# Design review: an antibody Fv against a Legionellales CSD domain-containing protein

The target, a cold-shock domain (CSD) protein from Legionellales, or possibly one domain of it: MSIKSIIQRLKDLFCKTSRMSGIIKFFDRKKRFGFIVSGNNEYFFHAAATDPRDFKALQDGQAVTFTITKGKKGPQADKIEIVR

The starting binder, an antibody Fv: VH: EVQLVESGGGLVQPGGSLRLSCAASGFIFRYHGMNWVRQAPGKGLEWVGEIGVITPTQTTHYAESVKGRFTISRDDSKNSLYLQMNSLKTEDTAVYYCAREDYHFNDTGISTSDLDPWGQGTTVTVSS VL: DIVMTQTPLSLSVTPGQPASISCKSSQSLLDSDGNNDLNWVLQKPGQSPQRLIYEASKRASGVPDRFSGSGSGTDFTLKISRVEAEDVGVYYCMQNLELITFGQGTKLEIK

Here is the predicted structure of the unmutated complex.
């Protein structure tokens, strides 16, 4: 394992715990999934990554905060919270 | 209605190149992974490869039989999926289908996916 | 790669009789969420493939209830309780846990 590889692993661990801000770009209410835009990137999310009491607020244009976790198709949004 | 229409098939000599297209409509293309699947004459289905959505990076994966020779790309602004086939071999002769990744979720948000819909296919013949 | 093995490869059935197709995977198809990433696909003569069953046992929209899927882990079964003429075609199992691979196909014919 190279020193560069060790450094990258440490960066990955710390970066994944940071909270980010974004806007819900798309939400499919029937299938309960969508995408959050943060900067120039879009992140997949499912409503299960939100508080069930916030389901009605999940809609296009809603401001949120979230963390990034590893999903089946790459990084996805997790621990999603509505910005009041 | 959700539709996928492949085009670009034809006759090509071994060592040649061909580019297939898949036009999508009836759904928000940019939020779905896409796949190519082929079927040689009289044979079964063989997965060729996939291209994901941007989250935040786009990934591609290929069957070992085509890796290094085939490239999958997409243009989300045109609702189009592409397959660039280079260094074609006679064993690449097949009907090529595009297929949309369709997501399934349960009450806990856990999901699987499968392929729906499939296009009608476009025929590639690699022959001298 | 995950190898998918179907048996039988060909099946001839009297109309109204049941049919059963087995699919075995070289590795467990249970994902980290506890779902089986096993699907069944039908290709009728002269047509494109179409979805039948997803998550091992869930019927796709429009699929008759005479079709049922079962199994978990490495062993899966597709059953047709009463075969009809329209059920003719080639049935494939397909895994989507690690990339995608198909079984060899099972050709169903009416005798």
């Amino acid at each position: 394992m190279s020193i560069k590889s060790i450094i990258q692993r440490l960066k990955d661990l710390f970066c994944k715990t940071s909270r980010m801000s974004g806007i819900i770009k798309f939400f499919d209410r029937k299938k309960r999934f969508g995408f959050i835009v943060s900067g120039n990137n879009e992140y997949f999310f499912h409503a299960a990554a939100t508080d069930p009491r916030d389901f009605k607020a999940l809609q296009d244009g809603q401001a949120v905060t979230f963390t990034i976790t590893k999903g089946k198709k790459g990084p996805q949004a997790d621990k999603i919270e509505i910005v009041r | 209605e959700v539709q996928l229409v492949e085009s670009g098939g034809g006759l090509v000599q071994p060592g040649g190149s061909l580019r297939l297209s898949c036009a999508a409509s009836g759904f928000i293309f940019r939020y779905h992974g896409m796949n190519w699947v082929r079927q040689a004459p009289g044979k079964g289905l063989e997965w060729v490869g996939e291209i994901g959505v941007i989250t935040p990076t786009q990934t591609t994966h290929y069957a070992e039989s085509v890796k290094g020779r085939f490239t999958i790309s997409r243009d989300d602004s045109k609702n189009s999926l592409y397959l660039q086939m280079n260094s074609l071999k006679t064993e690449d002769t097949a009907v090529y289908y595009c297929a949309r990744e369709d997501y399934h979720f349960n009450d806990t948000g856990i999901s699987t996916s499968d392929l729906d819909p499939w296009g009608q296919g476009t025929t590639v013949t690699v022959s001298s | 790669d995950i190898v998918m093995t179907q048996t039988p490869l060909s099946l001839s059935v009297t109309p109204g009789q049941p049919a059963s197709i087995s699919c075995k995977s070289s590795q467990s198809l249970l994902d980290s969420d506890g779902n089986n990433d096993l699907n069944w696909v039908l290709q009728k003569p002269g047509q494109s493939p179409q979805r039948l069953i997803y998550e091992a046992s869930k019927r796709a929209s429009g699929v008759p209830d005479r079709f049922s899927g079962s199994g978990s882990g490495t062993d899966f079964t597709l059953k047709i309780s009463r075969v009809e003429a329209e059920d003719v075609g080639v049935y494939y199992c397909m895994q989507n846990l690690e990339l995608i691979t198909f079984g060899q196909g099972t050709k169903l014919e009416i005798k």

The target site centred on strands bearing the aromatic residues Phe26, Phe33, Phe35, Tyr43, Phe44 and His46, along with acidic Glu42. Target loops added Lys31, Lys72 and Lys73. At the start, the three heavy-chain CDR loops covered the aromatic surface, while acidic residues in CDR-H3 and CDR-L1 paired with those lysines.

Binder residues are labelled heavy or light, and numbering is sequential along each chain. All structures and outcomes were computed, by predicting and comparing interfaces, and none was measured.

## 1. Heavy S111Y

The predicted outcome of heavy S111Y for target engagement was an improvement. In CDR-H3, the serine had offered only a backbone hydrogen bond to target Lys72. Tyrosine kept that bond and also lay against the lysine, whose long hydrocarbon stem probably suited an aromatic ring. The swap was carried forward.

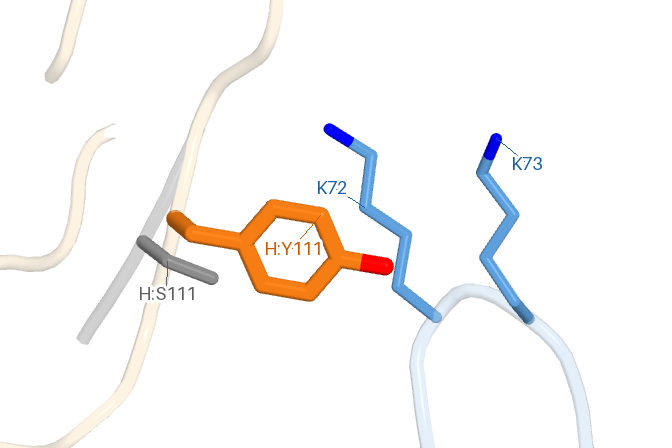
Heavy S111Y, with the old side chain in gray, the new one in orange, and target Lys72 and Lys73 in blue. Only one of the repeated predictions is pictured each time, with dashes for its possible hydrogen bonds; the text goes by what most predictions agree on, which may be fewer bonds.

## 2. Heavy F105Q and D107V

With heavy F105Q and D107V together, binding was expected to fall far below that of the running best. Heavy Phe105 had nestled among target Lys31, Phe33, Phe44 and His46, whereas heavy Asp107 only grazed target Arg32 and Ala48. The variant could not be placed reliably. Loss of the ring seemed the likelier cause, but neither swap was tested alone, and both were dropped.

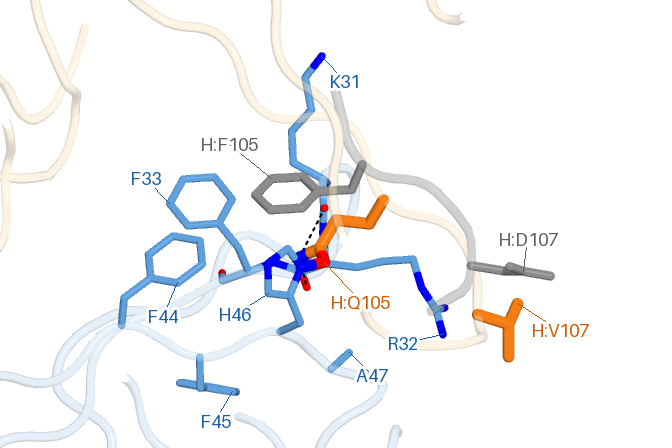
Heavy F105Q and D107V with target Lys31, Arg32, Phe33, Phe44 and His46.

## 3. Heavy Y103D

The binder with heavy Y103D was predicted to bind less avidly than the running best. This CDR-H3 tyrosine had rested against target Phe33 and made a backbone hydrogen bond to target Lys31. Aspartate yielded no trustworthy complex, perhaps because a short, charged side chain was a poor neighbour for an aromatic surface.

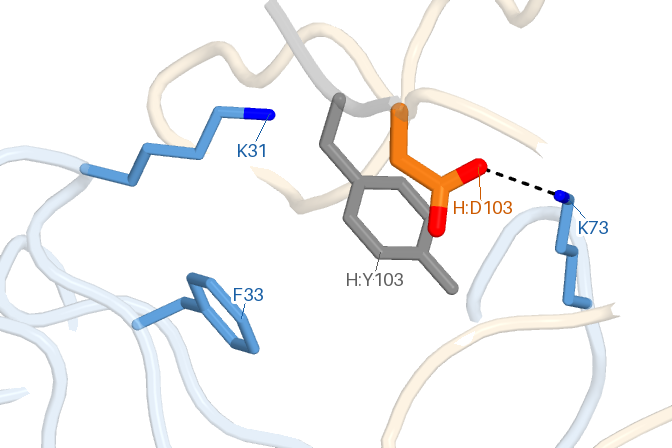
Heavy Y103D with target Lys31, Phe33 and Lys73.

## 4. Heavy Y103N

In a word, the prediction for heavy Y103N was worse. Asparagine removed the same ring from beside target Phe33, and the binder's placement was again uncertain. Since a neutral amide also lost ground, charge alone was unlikely to explain the aspartate result. Both swaps had given up nonpolar bulk.

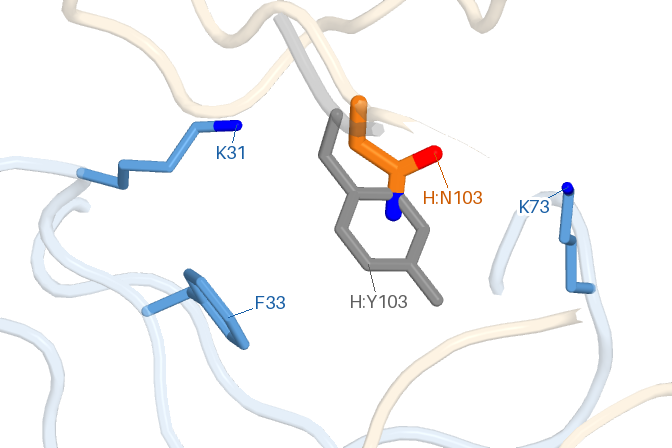
Heavy Y103N with target Lys31, Phe33 and Lys73.

## 5. Heavy Y103L

Modelling placed heavy Y103L above the running best. Leucine preserved the backbone bond to target Lys31 but gave up the contact with target Phe33. Elsewhere, heavy Thr55 gained a hydrogen bond to the backbone of target Phe44. A ring was evidently dispensable, and a sizeable nonpolar side chain may have helped the loops settle. The swap was kept.

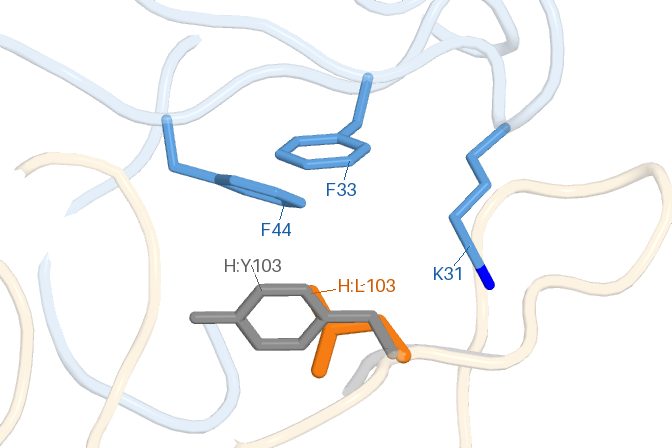
Heavy Y103L with target Lys31, Phe33 and Phe44.

## 6. Heavy V53P

For engagement of the target, the computed outcome of heavy V53P was a loss. The CDR-H2 valine had leaned on target Phe35, while proline found no lasting partner. Heavy Thr55 also lost its bond to target Phe44, and heavy Pro56 parted from target Pro75. In this setting, proline's constrained backbone may have displaced its neighbours. Valine stayed.

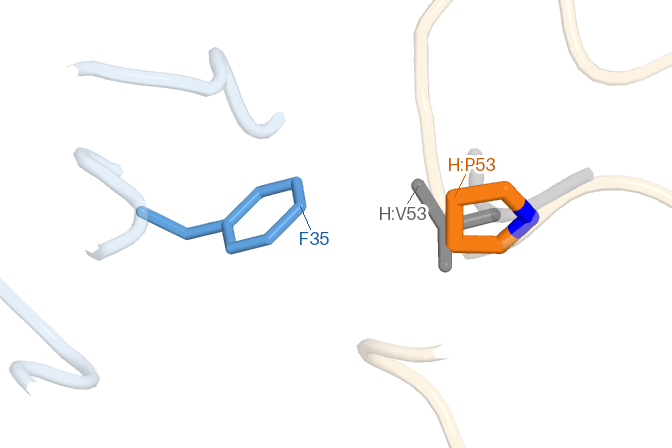
Heavy V53P with target Phe35.

## 7. Heavy L103R

Once heavy L103R was introduced, binding was expected to decrease relative to the running best. The backbone bond to target Lys31 survived, and heavy Glu50 gained a salt bridge to target Lys73, but heavy Phe105 lost touch with target Lys31. A positive charge near that lysine was plausibly less welcome than neutral leucine.

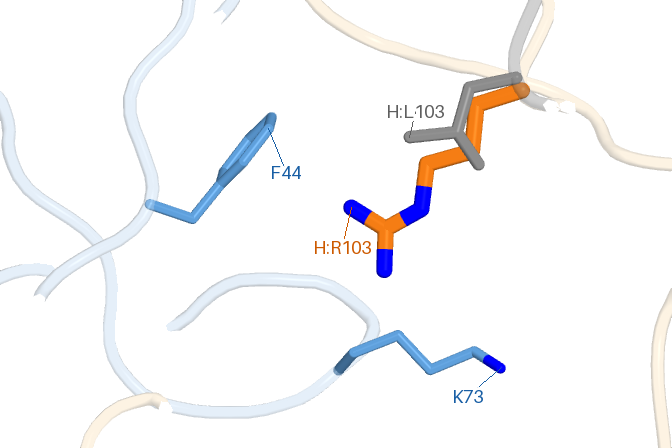
Heavy L103R with target Phe44 and Lys73.

## 8. Heavy Y111A

The design carrying heavy Y111A was predicted to hold the target less tightly than the running best. Alanine retained the backbone bond to target Lys72 but lost the ring's packing. Heavy Ile110 picked up contacts with target Phe44 and Lys72, including a backbone bond to the latter, apparently without making up the difference. Like serine, alanine seemed too small.

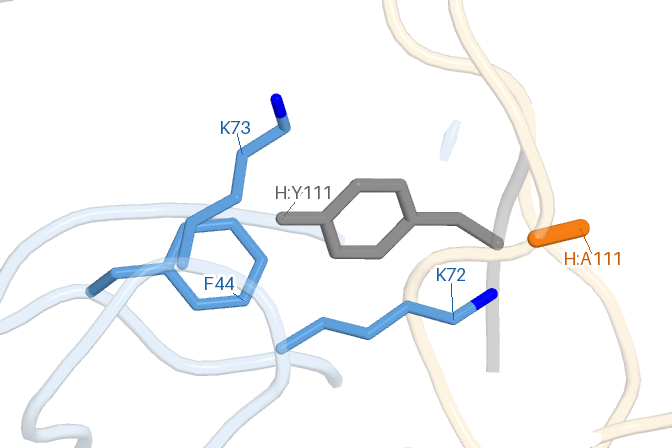
Heavy Y111A with target Phe44, Lys72 and Lys73.

## 9. Heavy P56R

Put briefly, heavy P56R was computed to be far worse. The CDR-H2 proline had fitted against target Asn41, Tyr43 and Pro75. Arginine merely brushed target Lys73 and Pro75, and the bond from heavy Thr55 to target Phe44 disappeared. A long, flexible cation probably could not reproduce the close fit of a compact ring.

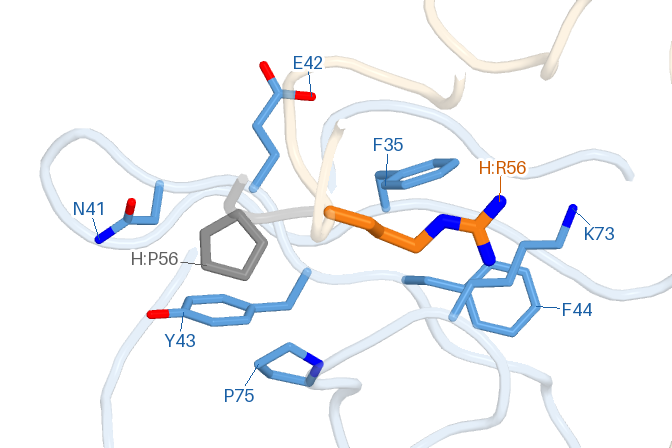
Heavy P56R with target Asn41, Tyr43, Phe44, Lys73 and Pro75.

## 10. Heavy I110P

The prediction put heavy I110P far below the running best. Neither residue at this CDR-H3 position touched the target consistently, so direct contacts did not explain the drop. In CDR-H2, however, heavy Thr55 lost its bond to target Phe44 and heavy Pro56 left target Tyr43. Proline may have bent CDR-H3 and altered how the Fv sat.

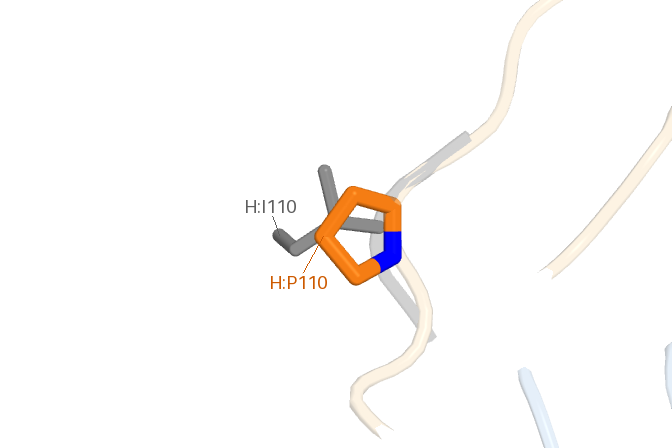
Heavy I110P, with no target residue close enough to be drawn.

## 11. Heavy E101Q

The modelled outcome of heavy E101Q was a large loss of engagement. This CDR-H3 glutamate had formed a salt bridge with target Lys73, and no dependable arrangement emerged with glutamine. Because the two side chains are nearly the same size and shape, the result pointed to the negative charge as the feature that mattered.

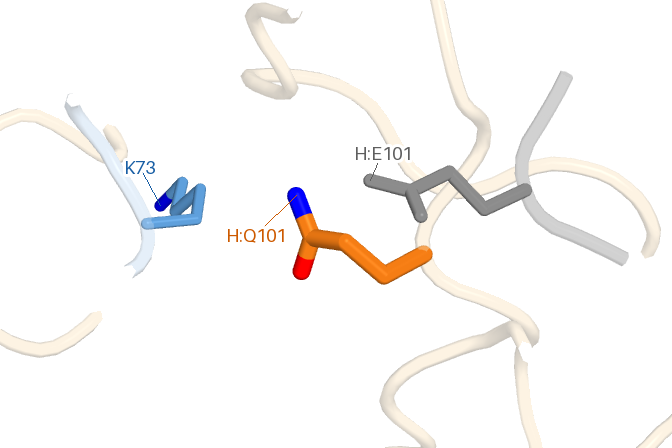
Heavy E101Q with target Lys73.

## 12. Heavy Y31R

With heavy Y31R, binding was expected to drop steeply from the running best. The CDR-H1 tyrosine had contacted target Phe26, Phe35 and Glu42, hydrogen bonding to the last. Arginine kept only target Phe26 and formed no salt bridge with the glutamate. The binder shifted, pairing light Asp37 with target Lys72 and breaking the bond from heavy Thr55 to target Phe44. Charge appeared a poor substitute for the ring.

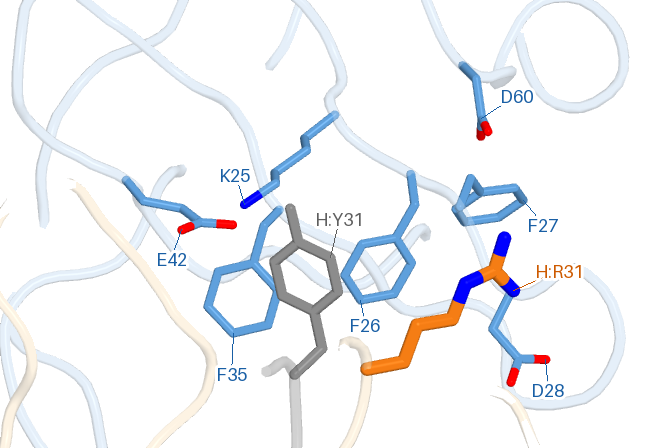
Heavy Y31R with target Lys25, Phe26, Phe35 and Glu42.

## 13. Heavy F29L and light D37Y

The binder with heavy F29L and light D37Y was predicted to bind more avidly than the running best. Heavy position 29, in CDR-H1, had no stable target contact before or after. In CDR-L1, the new tyrosine hydrogen bonded to target Lys72, perhaps through its longer reach, where aspartate had made no steady contact.

Heavy Thr55 gained packing against target Phe44 and Lys73 and a bond to the backbone of target Pro75, while heavy Tyr31 let go of target Glu42. Both swaps were carried forward, and neither could be credited alone.

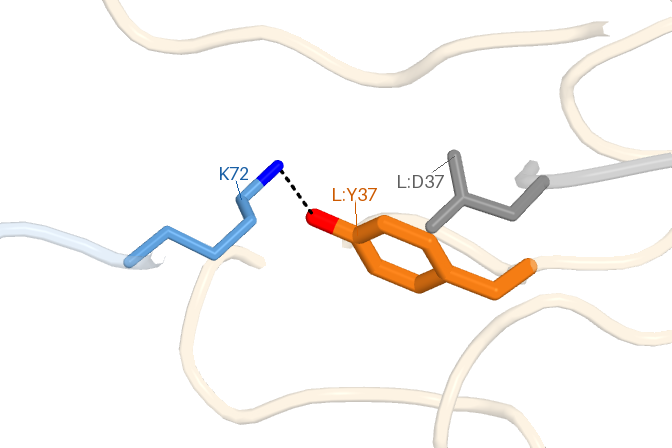
Light D37Y with target Lys72.

## 14. Heavy Y31L

The short verdict on heavy Y31L was much worse predicted binding. In the running best, the tyrosine had still sat against target Phe26 and Phe35, though without its hydrogen bond. Leucine left the binding geometry unresolved. Hydrophobicity alone thus seemed insufficient, and those phenylalanines probably favored a broad, flat partner.

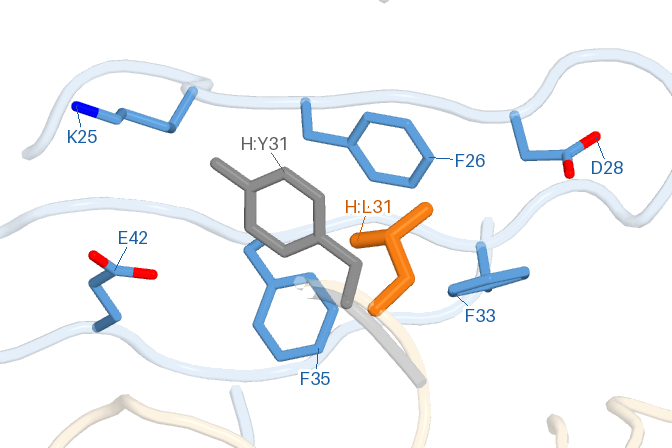
Heavy Y31L, laid onto the earlier design's pose, with target Phe26, Phe35 and Glu42.

## 15. Heavy V53P

Modelling ranked heavy V53P above the running best this time, and the swap was kept. Proline traded valine's contact with target Phe35 for one with target Lys73. Heavy Tyr31 regained its packing and hydrogen bond with target Glu42, although heavy Thr55 lost its hold on target Phe44 and Lys73.

The same swap had lost ground in design 6. Only heavy F29L and light D37Y had been added since, so one or both presumably positioned the loop where proline could find a partner.

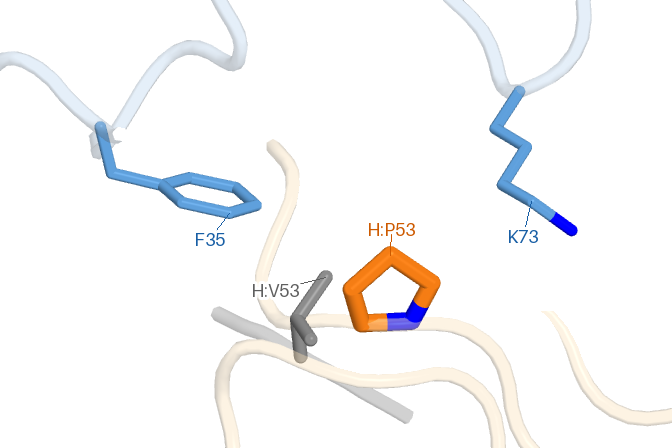
Heavy V53P with target Phe35 and Lys73.

## 16. Heavy Y31Q

The predicted result of heavy Y31Q was a severe loss of engagement. The tyrosine had spanned target Phe26, Phe35 and Glu42, and with glutamine the binder found no convincing position. An amide can donate a hydrogen bond but offers no aromatic face, the likely shortcoming of arginine and leucine too.

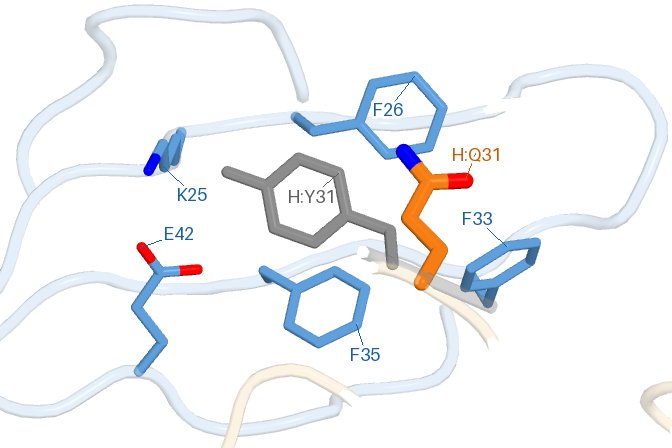
Heavy Y31Q with target Phe26, Phe35 and Glu42.

## 17. Heavy L103P

With heavy L103P in place, binding was expected to weaken relative to the running best. The backbone bond to target Lys31 persisted, but heavy Tyr111 lost a contact it had by then acquired with target Phe44. Although nonpolar, proline is smaller and stiffer than leucine and may have reshaped CDR-H3. Leucine was retained.

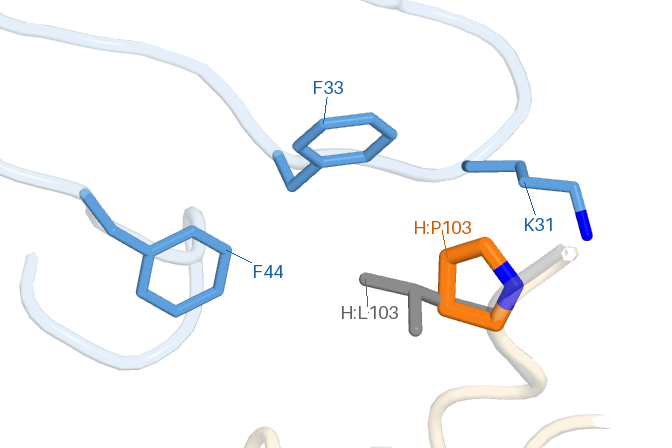
Heavy L103P with target Lys31, Phe33 and Phe44.

## The best design and what the target favored

Design 15 was the best overall: VH: EVQLVESGGGLVQPGGSLRLSCAASGFILRYHGMNWVRQAPGKGLEWVGEIGPITPTQTTHYAESVKGRFTISRDDSKNSLYLQMNSLKTEDTAVYYCAREDLHFNDTGIYTSDLDPWGQGTTVTVSS VL: DIVMTQTPLSLSVTPGQPASISCKSSQSLLDSDGNNYLNWVLQKPGQSPQRLIYEASKRASGVPDRFSGSGSGTDFTLKISRVEAEDVGVYYCMQNLELITFGQGTKLEIK

It carried heavy F29L, V53P, Y103L and S111Y with light D37Y. It was predicted to bind far better than the start, and its interface was modelled with confidence.

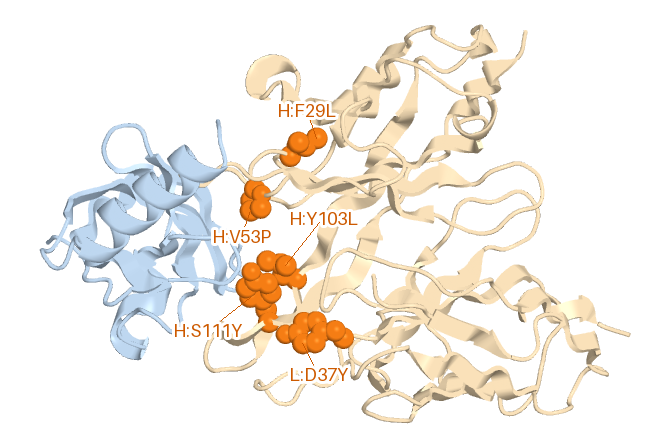
The whole final complex, with the target in pale blue, the binder in pale orange and the side chains that differ from the start as orange spheres.

The predictions favored rings against the target's aromatic strands. Heavy Tyr31 covered target Phe26 and Phe35 while bonding to target Glu42, and compact heavy Pro56 met target Asn41 and Tyr43. Heavy Phe105 sat among target Phe33, Phe44 and His46, though it was only tested in a double swap.

At the target's lysines, they favored both charge pairing and packing. Heavy Glu101 appeared to need its charge for target Lys73, and heavy Asp102, never varied, paired with target Lys31. Target Lys72 was best served by tyrosine at heavy 111, joined by light Tyr37 from another double swap. At heavy 103, bulky, nonpolar leucine did best.

The predictions argued against non-aromatic residues at heavy 31, arginine at heavy 56, charged or small polar residues at heavy 103, and small ones at heavy 111. Proline was disfavored at heavy 103 and 110, and was favored at heavy 53 only once heavy Leu29 and light Tyr37 were present.